The starting design was an antibody Fv directed at the eukaryotic small ribosomal subunit protein bS16c. All structures and outcomes described here came from model predictions, and none from experiment.

Target sequence: MIKLRLKKYGRKGQPCYRIVAMDSRTKRDGRSLEELGFYNPMTDETHLKIKPIITWLKQGAQPSETVTNIFTKAKIFDQL

Starting design: VH: EVQLVQSGAEVKKPGSSVKVSCKASGGGDYVYIISWVRQAPGQGLEWMGGIIIISGTANYAQKFQGRVTITADESTSTAYMELSSLRSEDTAVYYCARANMLTHSLKIWGQGTLVTVSS VL: NFMLTQPHSVSESPGKTVTISCTRSSGSIRSNGVYWYQQRPGSAPTTVIYRNGYRASGVPDRFSGSIDSSSNSASLTISGLKTEDEADYYCQSYDDSVNAVVFGGGTKLTVL

A model of the two together, with the target as the first chain:
Amino acid sequence: MIKLRLKKYGRKGQPCYRIVAMDSRTKRDGRSLEELGFYNPMTDETHLKIKPIITWLKQGAQPSETVTNIFTKAKIFDQL
Amino acid sequence: EVQLVQSGAEVKKPGSSVKVSCKASGGGDYVYIISWVRQAPGQGLEWMGGIIIISGTANYAQKFQGRVTITADESTSTAYMELSSLRSEDTAVYYCARANMLTHSLKIWGQGTLVTVSS
Amino acid sequence: NFMLTQPHSVSESPGKTVTISCTRSSGSIRSNGVYWYQQRPGSAPTTVIYRNGYRASGVPDRFSGSIDSSSNSASLTISGLKTEDEADYYCQSYDDSVNAVVFGGGTKLTVL
């Protein structure tokens, strides 16, 4: 099962978040299959790779609750 | 770096339509929204709607539903706003702006297009 | 549907501090964050504050943003006022219930 998950990156006090596709059997700190975007709240930068995201979703990838909320706000599901 | 360049000023008669263009440079392979915001003389900012460029999916403010059509041409990175059945109160500066997909904040603005509706 | 209410105008002398309020009519001020824009005459708006309190690139640190949950409002504070700060200021949030951007009515800042 492929999961779409939010992973925290960045330094102390300056978080940056990435959205990644991962195999559910992969350990938490394991390698992702693909990076799908990032969000930096301090700079208001949000980058979503819509084509890969749609492809993974159509193949049955399961977004986490947090990623589902992000995709809902970004209207990703409306484009399926 | 994204920049937004809009089409020039227009003078229109009541009952006609206007179509304003907004060409984006940059953006790469990331998804973004072009929003349309108008400002009548001496008045505040009024959001009209927006479009996701790559998919062509548009969303409209309820006040403008039925009169505004927002479209995009992905191949030229250009968004369009068409407002029909123009009235004198539609006289305004029309801005396009790039909205953050997640927060809907308007980080980058076009220069504005003055549309004057007069008899 | 909610509204954002700002004072119509504020004025203050150079070097002083001014605060511009932005009050949300229903639902929590915290639910989607508040963004602040500066607009000089004849120009497009520019962002000064992202998500309640993050200054945009190039914005002086005398600009600050804050949220007060008890009054359900956001504030833009400008200390050490300069004549170049004379502009219109708008707060903005997002209404999930109707998928719409919401602007405050705008505040004209005069630096006397």

Binder residues are marked HC (heavy chain) or LC (light chain) and numbered sequentially along each chain, without an antibody numbering scheme.

CDR-H3 sat at the center of the interface. HC N100, T103 and S105 hydrogen-bonded to target D44, with HC N100 also bonding to that residue's backbone and to target T46. HC L102 lay against target Y39, T46, I70 and K73, and HC M101 against target A74. HC H104 and K107 bonded to the target backbone at K73 and T43, respectively.

On one side, HC Y30 met target H47, HC V31 and I54 shared target I50, and HC I52 and S55 reached target K75 and Q79. On the other, LC Y50 and Y54 covered the target from P41 to D44. LC N32 and N99 added hydrogen bonds to target K73 and K75. Each trial was compared with the parent sequence, meaning the best design up to that point.

## Trial 1: HC position 102

Substituting L to K at HC position 102, in CDR-H3, reduced predicted binding. The leucine had bridged target strand residues Y39 and T46 and helix residues I70 and K73. The lysine variant could not be placed reliably, so its contacts were unknown. A positive charge probably suited this largely nonpolar patch poorly, especially beside a target lysine. The leucine was kept.

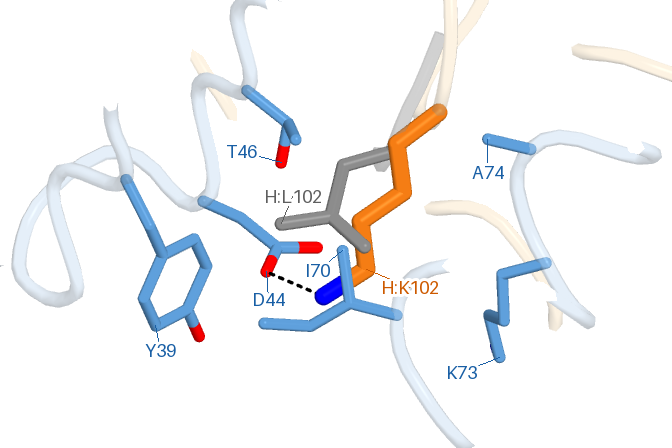
L to K at HC position 102, with the old side chain in gray, the new one in orange, and target residues including Y39, T46, I70 and K73 in blue. Throughout, dashed lines are the polar contacts of just the one model drawn; the description keeps to bonds found in a majority of the models.

## Trial 2: HC position 31

With V to F at HC position 31, in CDR-H1, predicted binding was essentially unchanged. Both residues rested on target I50, and the phenylalanine also formed a main-chain hydrogen bond with the backbone of target L48. Neither that bond nor the larger ring brought a clear net benefit, and the starting design remained the parent sequence.

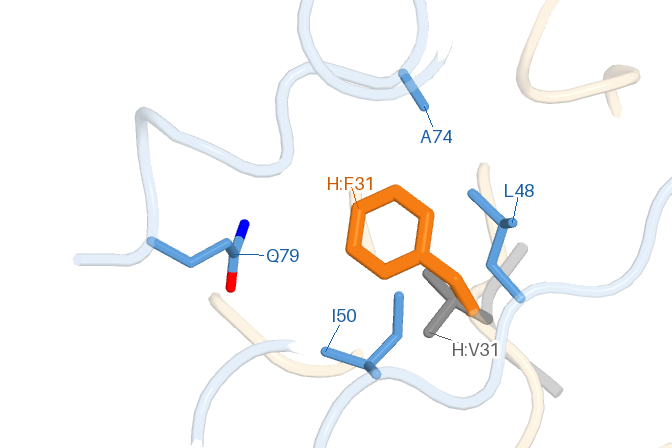
V to F at HC position 31, with target L48, I50, A74 and Q79.

## Trial 3: LC position 96

D to Y at LC position 96, in CDR-L3, left predicted binding about the same. The aspartate had only grazed target K73, whereas the tyrosine lay against it. An aromatic ring can cover the hydrocarbon part of a lysine, but any such gain may have been offset by removing a nearby negative charge. The substitution was not carried forward.

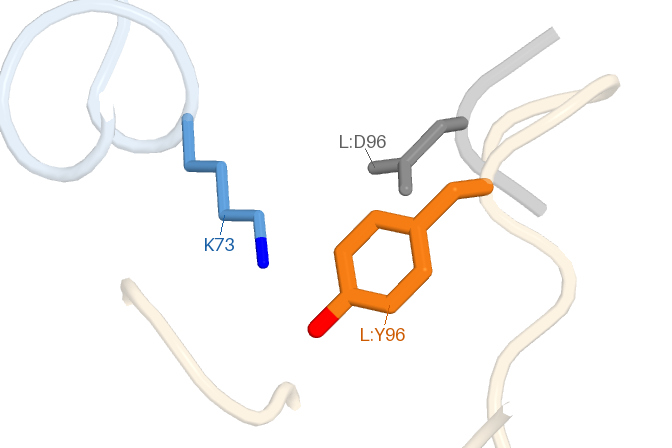
D to Y at LC position 96, with target K73.

## Trial 4: HC position 101

After M to V at HC position 101, in CDR-H3, predicted binding was stronger. Valine touched target A74 just as methionine had, and the new contacts appeared in CDR-H1: HC D29 formed a backbone-to-backbone hydrogen bond with target I50, and HC V31 reached target L48. The shorter, less flexible side chain may have let the neighboring loop settle closer to the target. This variant became the parent sequence.

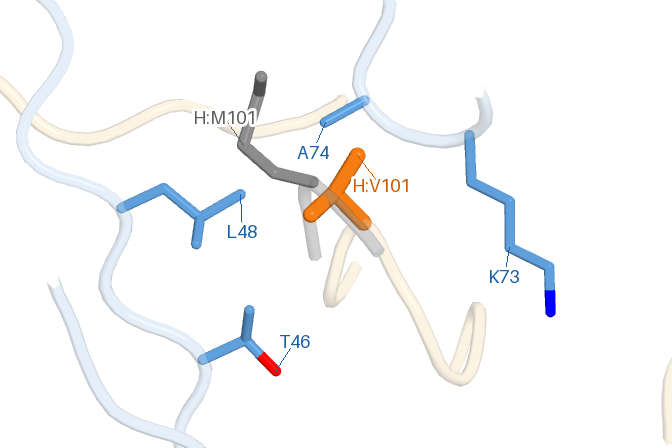
M to V at HC position 101, with target T46, L48, K73 and A74.

## Trial 5: HC position 101

V to L at HC position 101 weakened predicted binding. Leucine kept the contact with target A74 and extended to target L48, while HC K107 gained a salt bridge with target E45. However, HC D29 lost its backbone bond to target I50, and LC Y54 came away from target P41. The longer side chain seemed to make its new contact at the expense of the surrounding fit, and valine was retained.

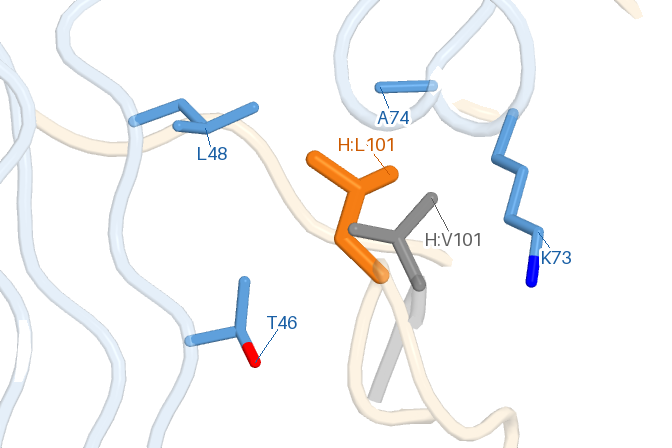
V to L at HC position 101, with target T46, L48, K73 and A74.

## Trial 6: LC position 50

Y to I at LC position 50, a framework site, improved predicted binding. Isoleucine lay against target T43 and D44, as tyrosine had, and the only other difference was that HC N100 lost a packing contact with target D44. These contacts did not explain the gain, although a smaller aliphatic side chain may have fitted more easily here. The substitution joined HC V101 in the parent sequence.

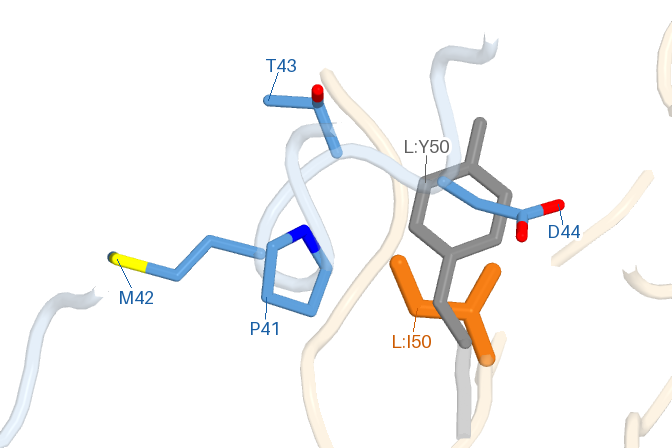
Y to I at LC position 50, with target P41, M42, T43 and D44.

## Trial 7: HC position 101

With V to A at HC position 101, predicted binding was much weaker. Valine had sat against target A74, but alanine scarcely reached target K73 or A74. A lone methyl group probably left the space beside the target helix underfilled. Together with the methionine and leucine results, this suggested a narrow preference in size and shape. Valine stayed.

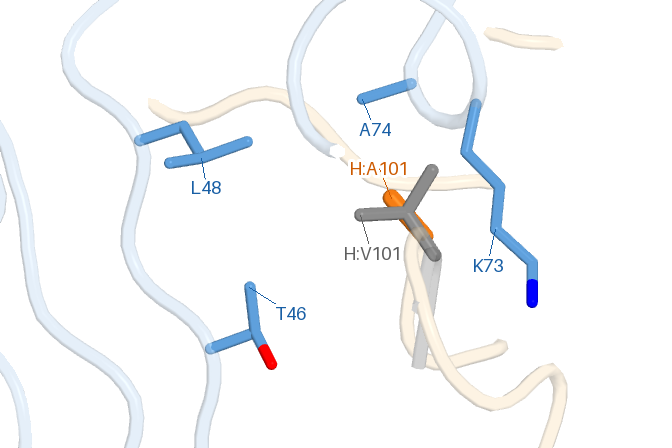
V to A at HC position 101, with target T46, L48, K73 and A74.

## Trial 8: LC position 54

The substitution Y to V at LC position 54, in CDR-L2, reduced predicted binding. The tyrosine had covered target loop residues P41 and M42, while valine made only glancing contact with the latter. Proline and methionine both pair well with aromatic rings, and valine apparently lacked the reach and surface to replace one. The parent sequence kept its tyrosine.

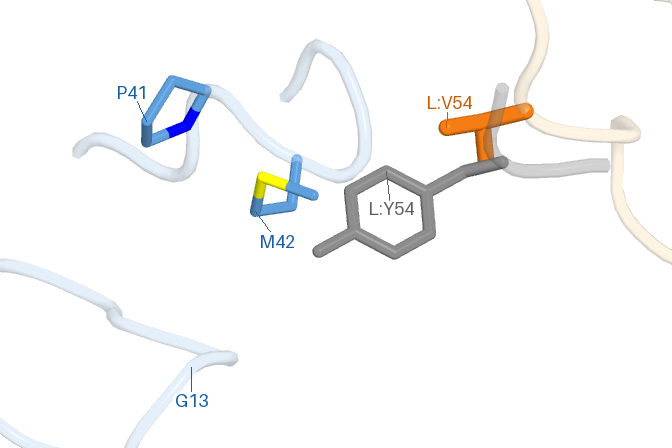
Y to V at LC position 54, with target G13, P41 and M42.

## Trial 9: HC position 100

N to Y at HC position 100, in CDR-H3, sharply reduced predicted binding. The asparagine's hydrogen bonds to target D44 and T46 gave way to a tyrosine resting on target E45. The losses spread along the loop: HC T103 and S105 no longer bonded to target D44, nor HC K107 to the backbone of target T43. A new contact between LC R51 and target D44 did not compensate. The bulky ring probably disrupted a polar network organized around the asparagine, and the substitution was dropped.

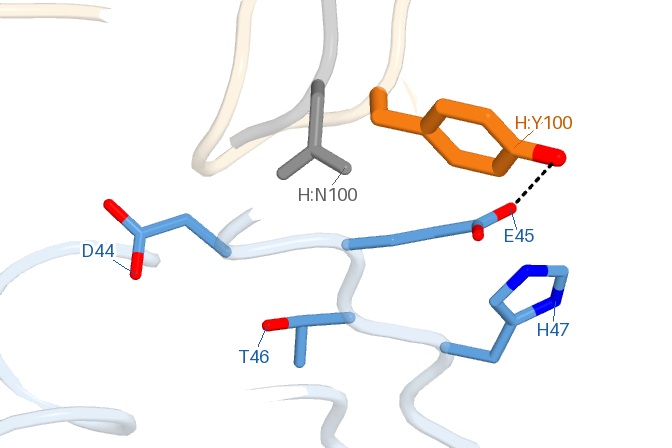
N to Y at HC position 100, with target D44, E45, T46 and H47.

## Trial 10: HC position 105

Following S to N at HC position 105, in CDR-H3, predicted binding held roughly steady. Asparagine preserved the serine's hydrogen bond to target D44 and added packing against it, and LC Y35 gained a bond to the same aspartate. With that carboxylate already well supplied with donors, further partners may have offered little. Serine remained in the parent sequence.

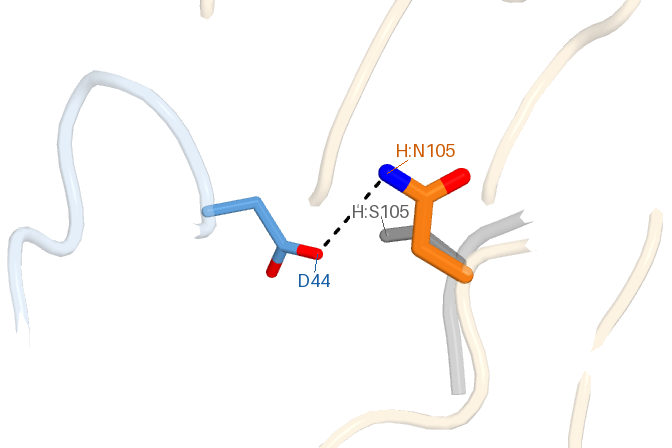
S to N at HC position 105, with target D44.

## Trial 11: HC position 100

N to H at HC position 100 made predicted binding far weaker. No dependable arrangement of the complex emerged, so the fate of the asparagine's bonds to target D44 and T46 could not be read. Histidine can also donate and accept hydrogen bonds, which suggested that polarity alone was insufficient and that the small amide's geometry mattered. Asparagine was kept.

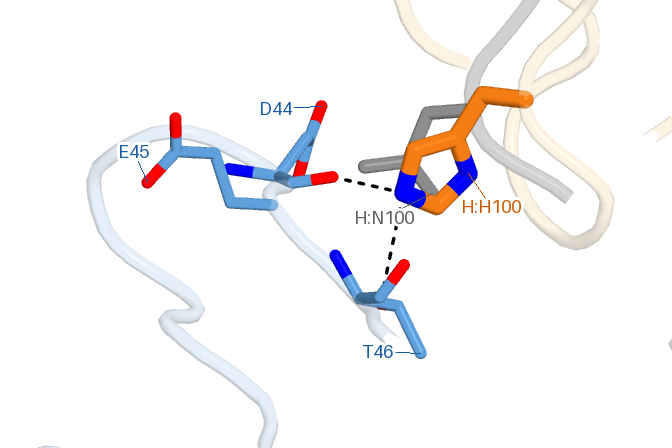
N to H at HC position 100, with target D44, E45 and T46.

## Trial 12: HC position 54

For I to Q at HC position 54, in CDR-H2, predicted binding was effectively unchanged. Glutamine maintained the contact with target I50 but lacked the isoleucine's backbone hydrogen bond to target Q79, against which HC S55 now settled. The site appeared to tolerate a polar side chain with enough hydrocarbon to meet target I50. The substitution was not adopted.

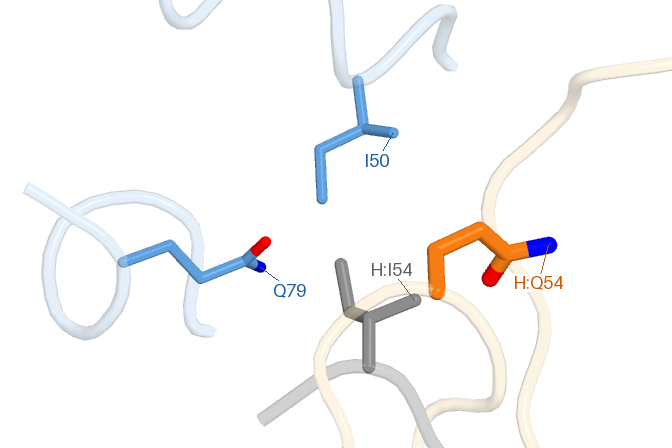
I to Q at HC position 54, with target I50 and Q79.

## Trial 13: HC position 55

S to N at HC position 55, in CDR-H2, made no appreciable difference to predicted binding. Serine had only brushed target K75 and Q79, and asparagine made fuller contact with the latter. That residue lay near the end of the target chain, where extra contact may have been worth little. The parent sequence stayed as it was.

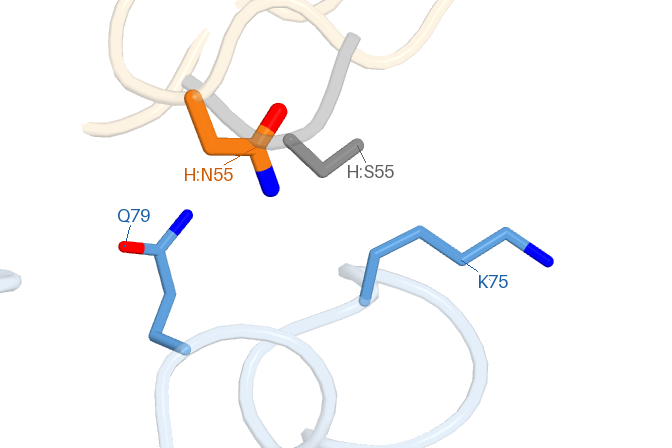
S to N at HC position 55, with target K75 and Q79.

## Trial 14: HC position 31

V to F at HC position 31, now in a parent sequence carrying HC V101 and LC I50, reduced predicted binding. Here HC V31 had touched target L48 and I50 and shared a backbone hydrogen bond with the former, whereas phenylalanine found no lasting contact. HC I52 also lost target K75, and LC Y54 lost target P41. New contacts from HC S55, V101 and L102 to target Q79, T46 and Y39, respectively, did not make up the difference.

The same substitution had been neutral in trial 2, so a more closely seated CDR-H1 may have left less room for the ring. Valine was retained.

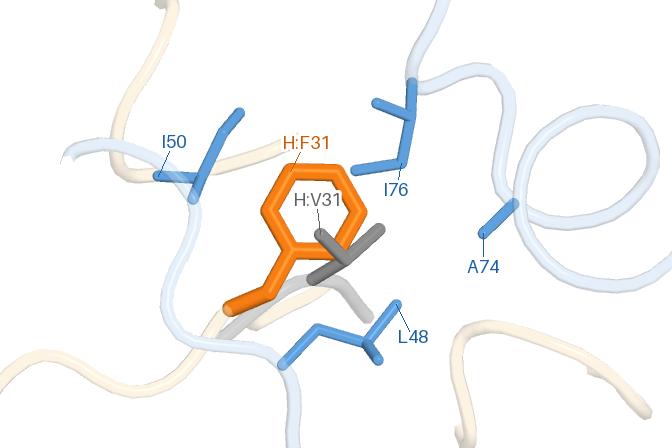
V to F at HC position 31, with target L48, I50, A74 and I76.

## Trial 15: HC position 101

With V to L at HC position 101, this time alongside LC I50, predicted binding was again weaker. Leucine contacted target L48 in place of the valine's partner, target A74. As in trial 5, LC Y54 lost target P41, suggesting that extra length here shifted the fit as far away as the light chain. The substitution was set aside.

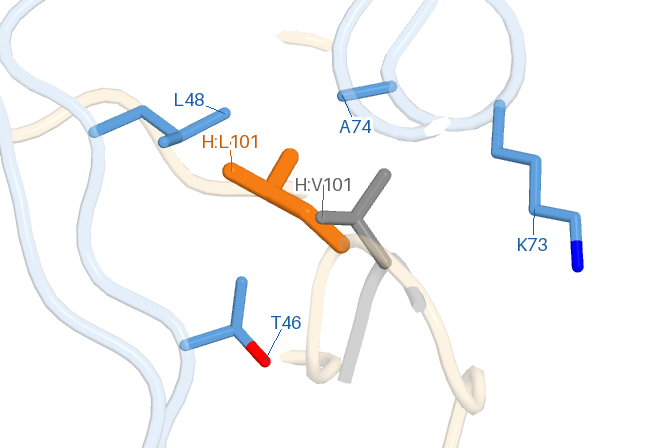
V to L at HC position 101, with target T46, L48, K73 and A74.

## Trial 16: HC position 52

I to F at HC position 52, in CDR-H2, strengthened predicted binding. Isoleucine had touched target K75, and phenylalanine spanned both that residue and target A74. Nearby, HC I54 gained contacts with target K75 and I76. The broad ring probably covered the end of the target helix more fully and helped CDR-H2 lie against it. The substitution was carried forward.

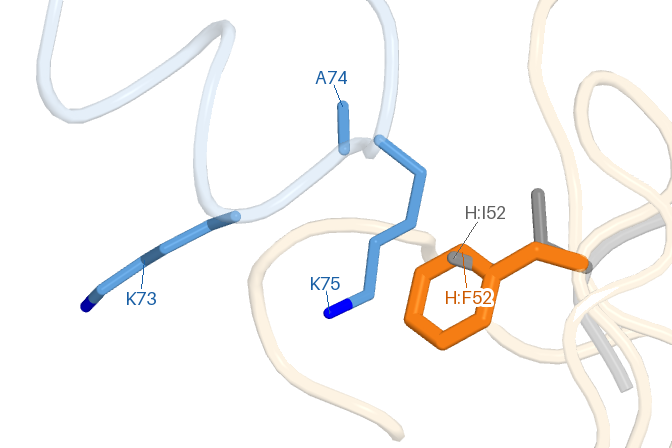
I to F at HC position 52, with target K73, A74 and K75.

## The resulting design

The best design of the series combined M to V at HC position 101, Y to I at LC position 50 and I to F at HC position 52. Its predicted binding was far stronger than that of the starting design, and its interface was modelled with confidence.

Final design: VH: EVQLVQSGAEVKKPGSSVKVSCKASGGGDYVYIISWVRQAPGQGLEWMGGIFIISGTANYAQKFQGRVTITADESTSTAYMELSSLRSEDTAVYYCARANVLTHSLKIWGQGTLVTVSS VL: NFMLTQPHSVSESPGKTVTISCTRSSGSIRSNGVYWYQQRPGSAPTTVIIRNGYRASGVPDRFSGSIDSSSNSASLTISGLKTEDEADYYCQSYDDSVNAVVFGGGTKLTVL

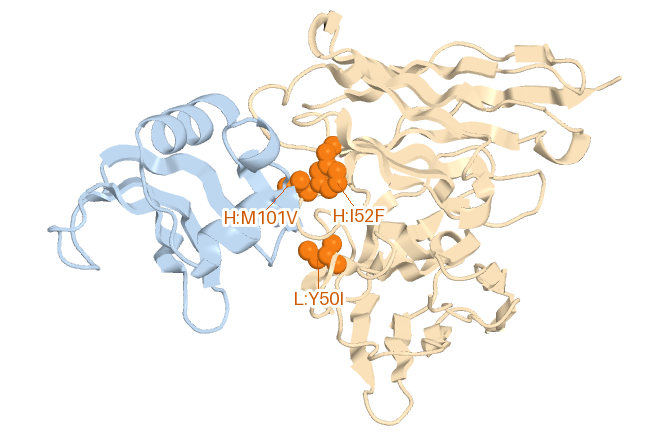
The whole final complex, with the target in pale blue, the binder in pale orange and the side chains that differ from the start as orange spheres.

## What the target wanted from a binder

The predictions favored a compact polar network around target D44 and T46, with asparagine at HC position 100 supported by donors at HC positions 103 and 105. Beside it, they favored closely fitted aliphatic side chains: valine at HC position 101 against target A74, leucine at HC position 102 against target T46 and I70, and valine at HC position 31, where CDR-H1 paired with the target backbone at L48 and I50.

Aromatic rings were preferred at HC position 52, over target A74 and K75, and at LC position 54, over target P41 and M42. At LC position 50, facing target M42 to D44, isoleucine did better than tyrosine. HC positions 54, 55 and 105 and LC position 96 each tolerated the one alternative tried, and added contact there did not by itself improve predicted binding.

The predictions argued most strongly against a ring at HC position 100 or alanine at HC position 101. They also disfavored leucine or methionine at HC position 101, lysine at HC position 102, valine at LC position 54, and phenylalanine at HC position 31 once that loop lay along the target backbone.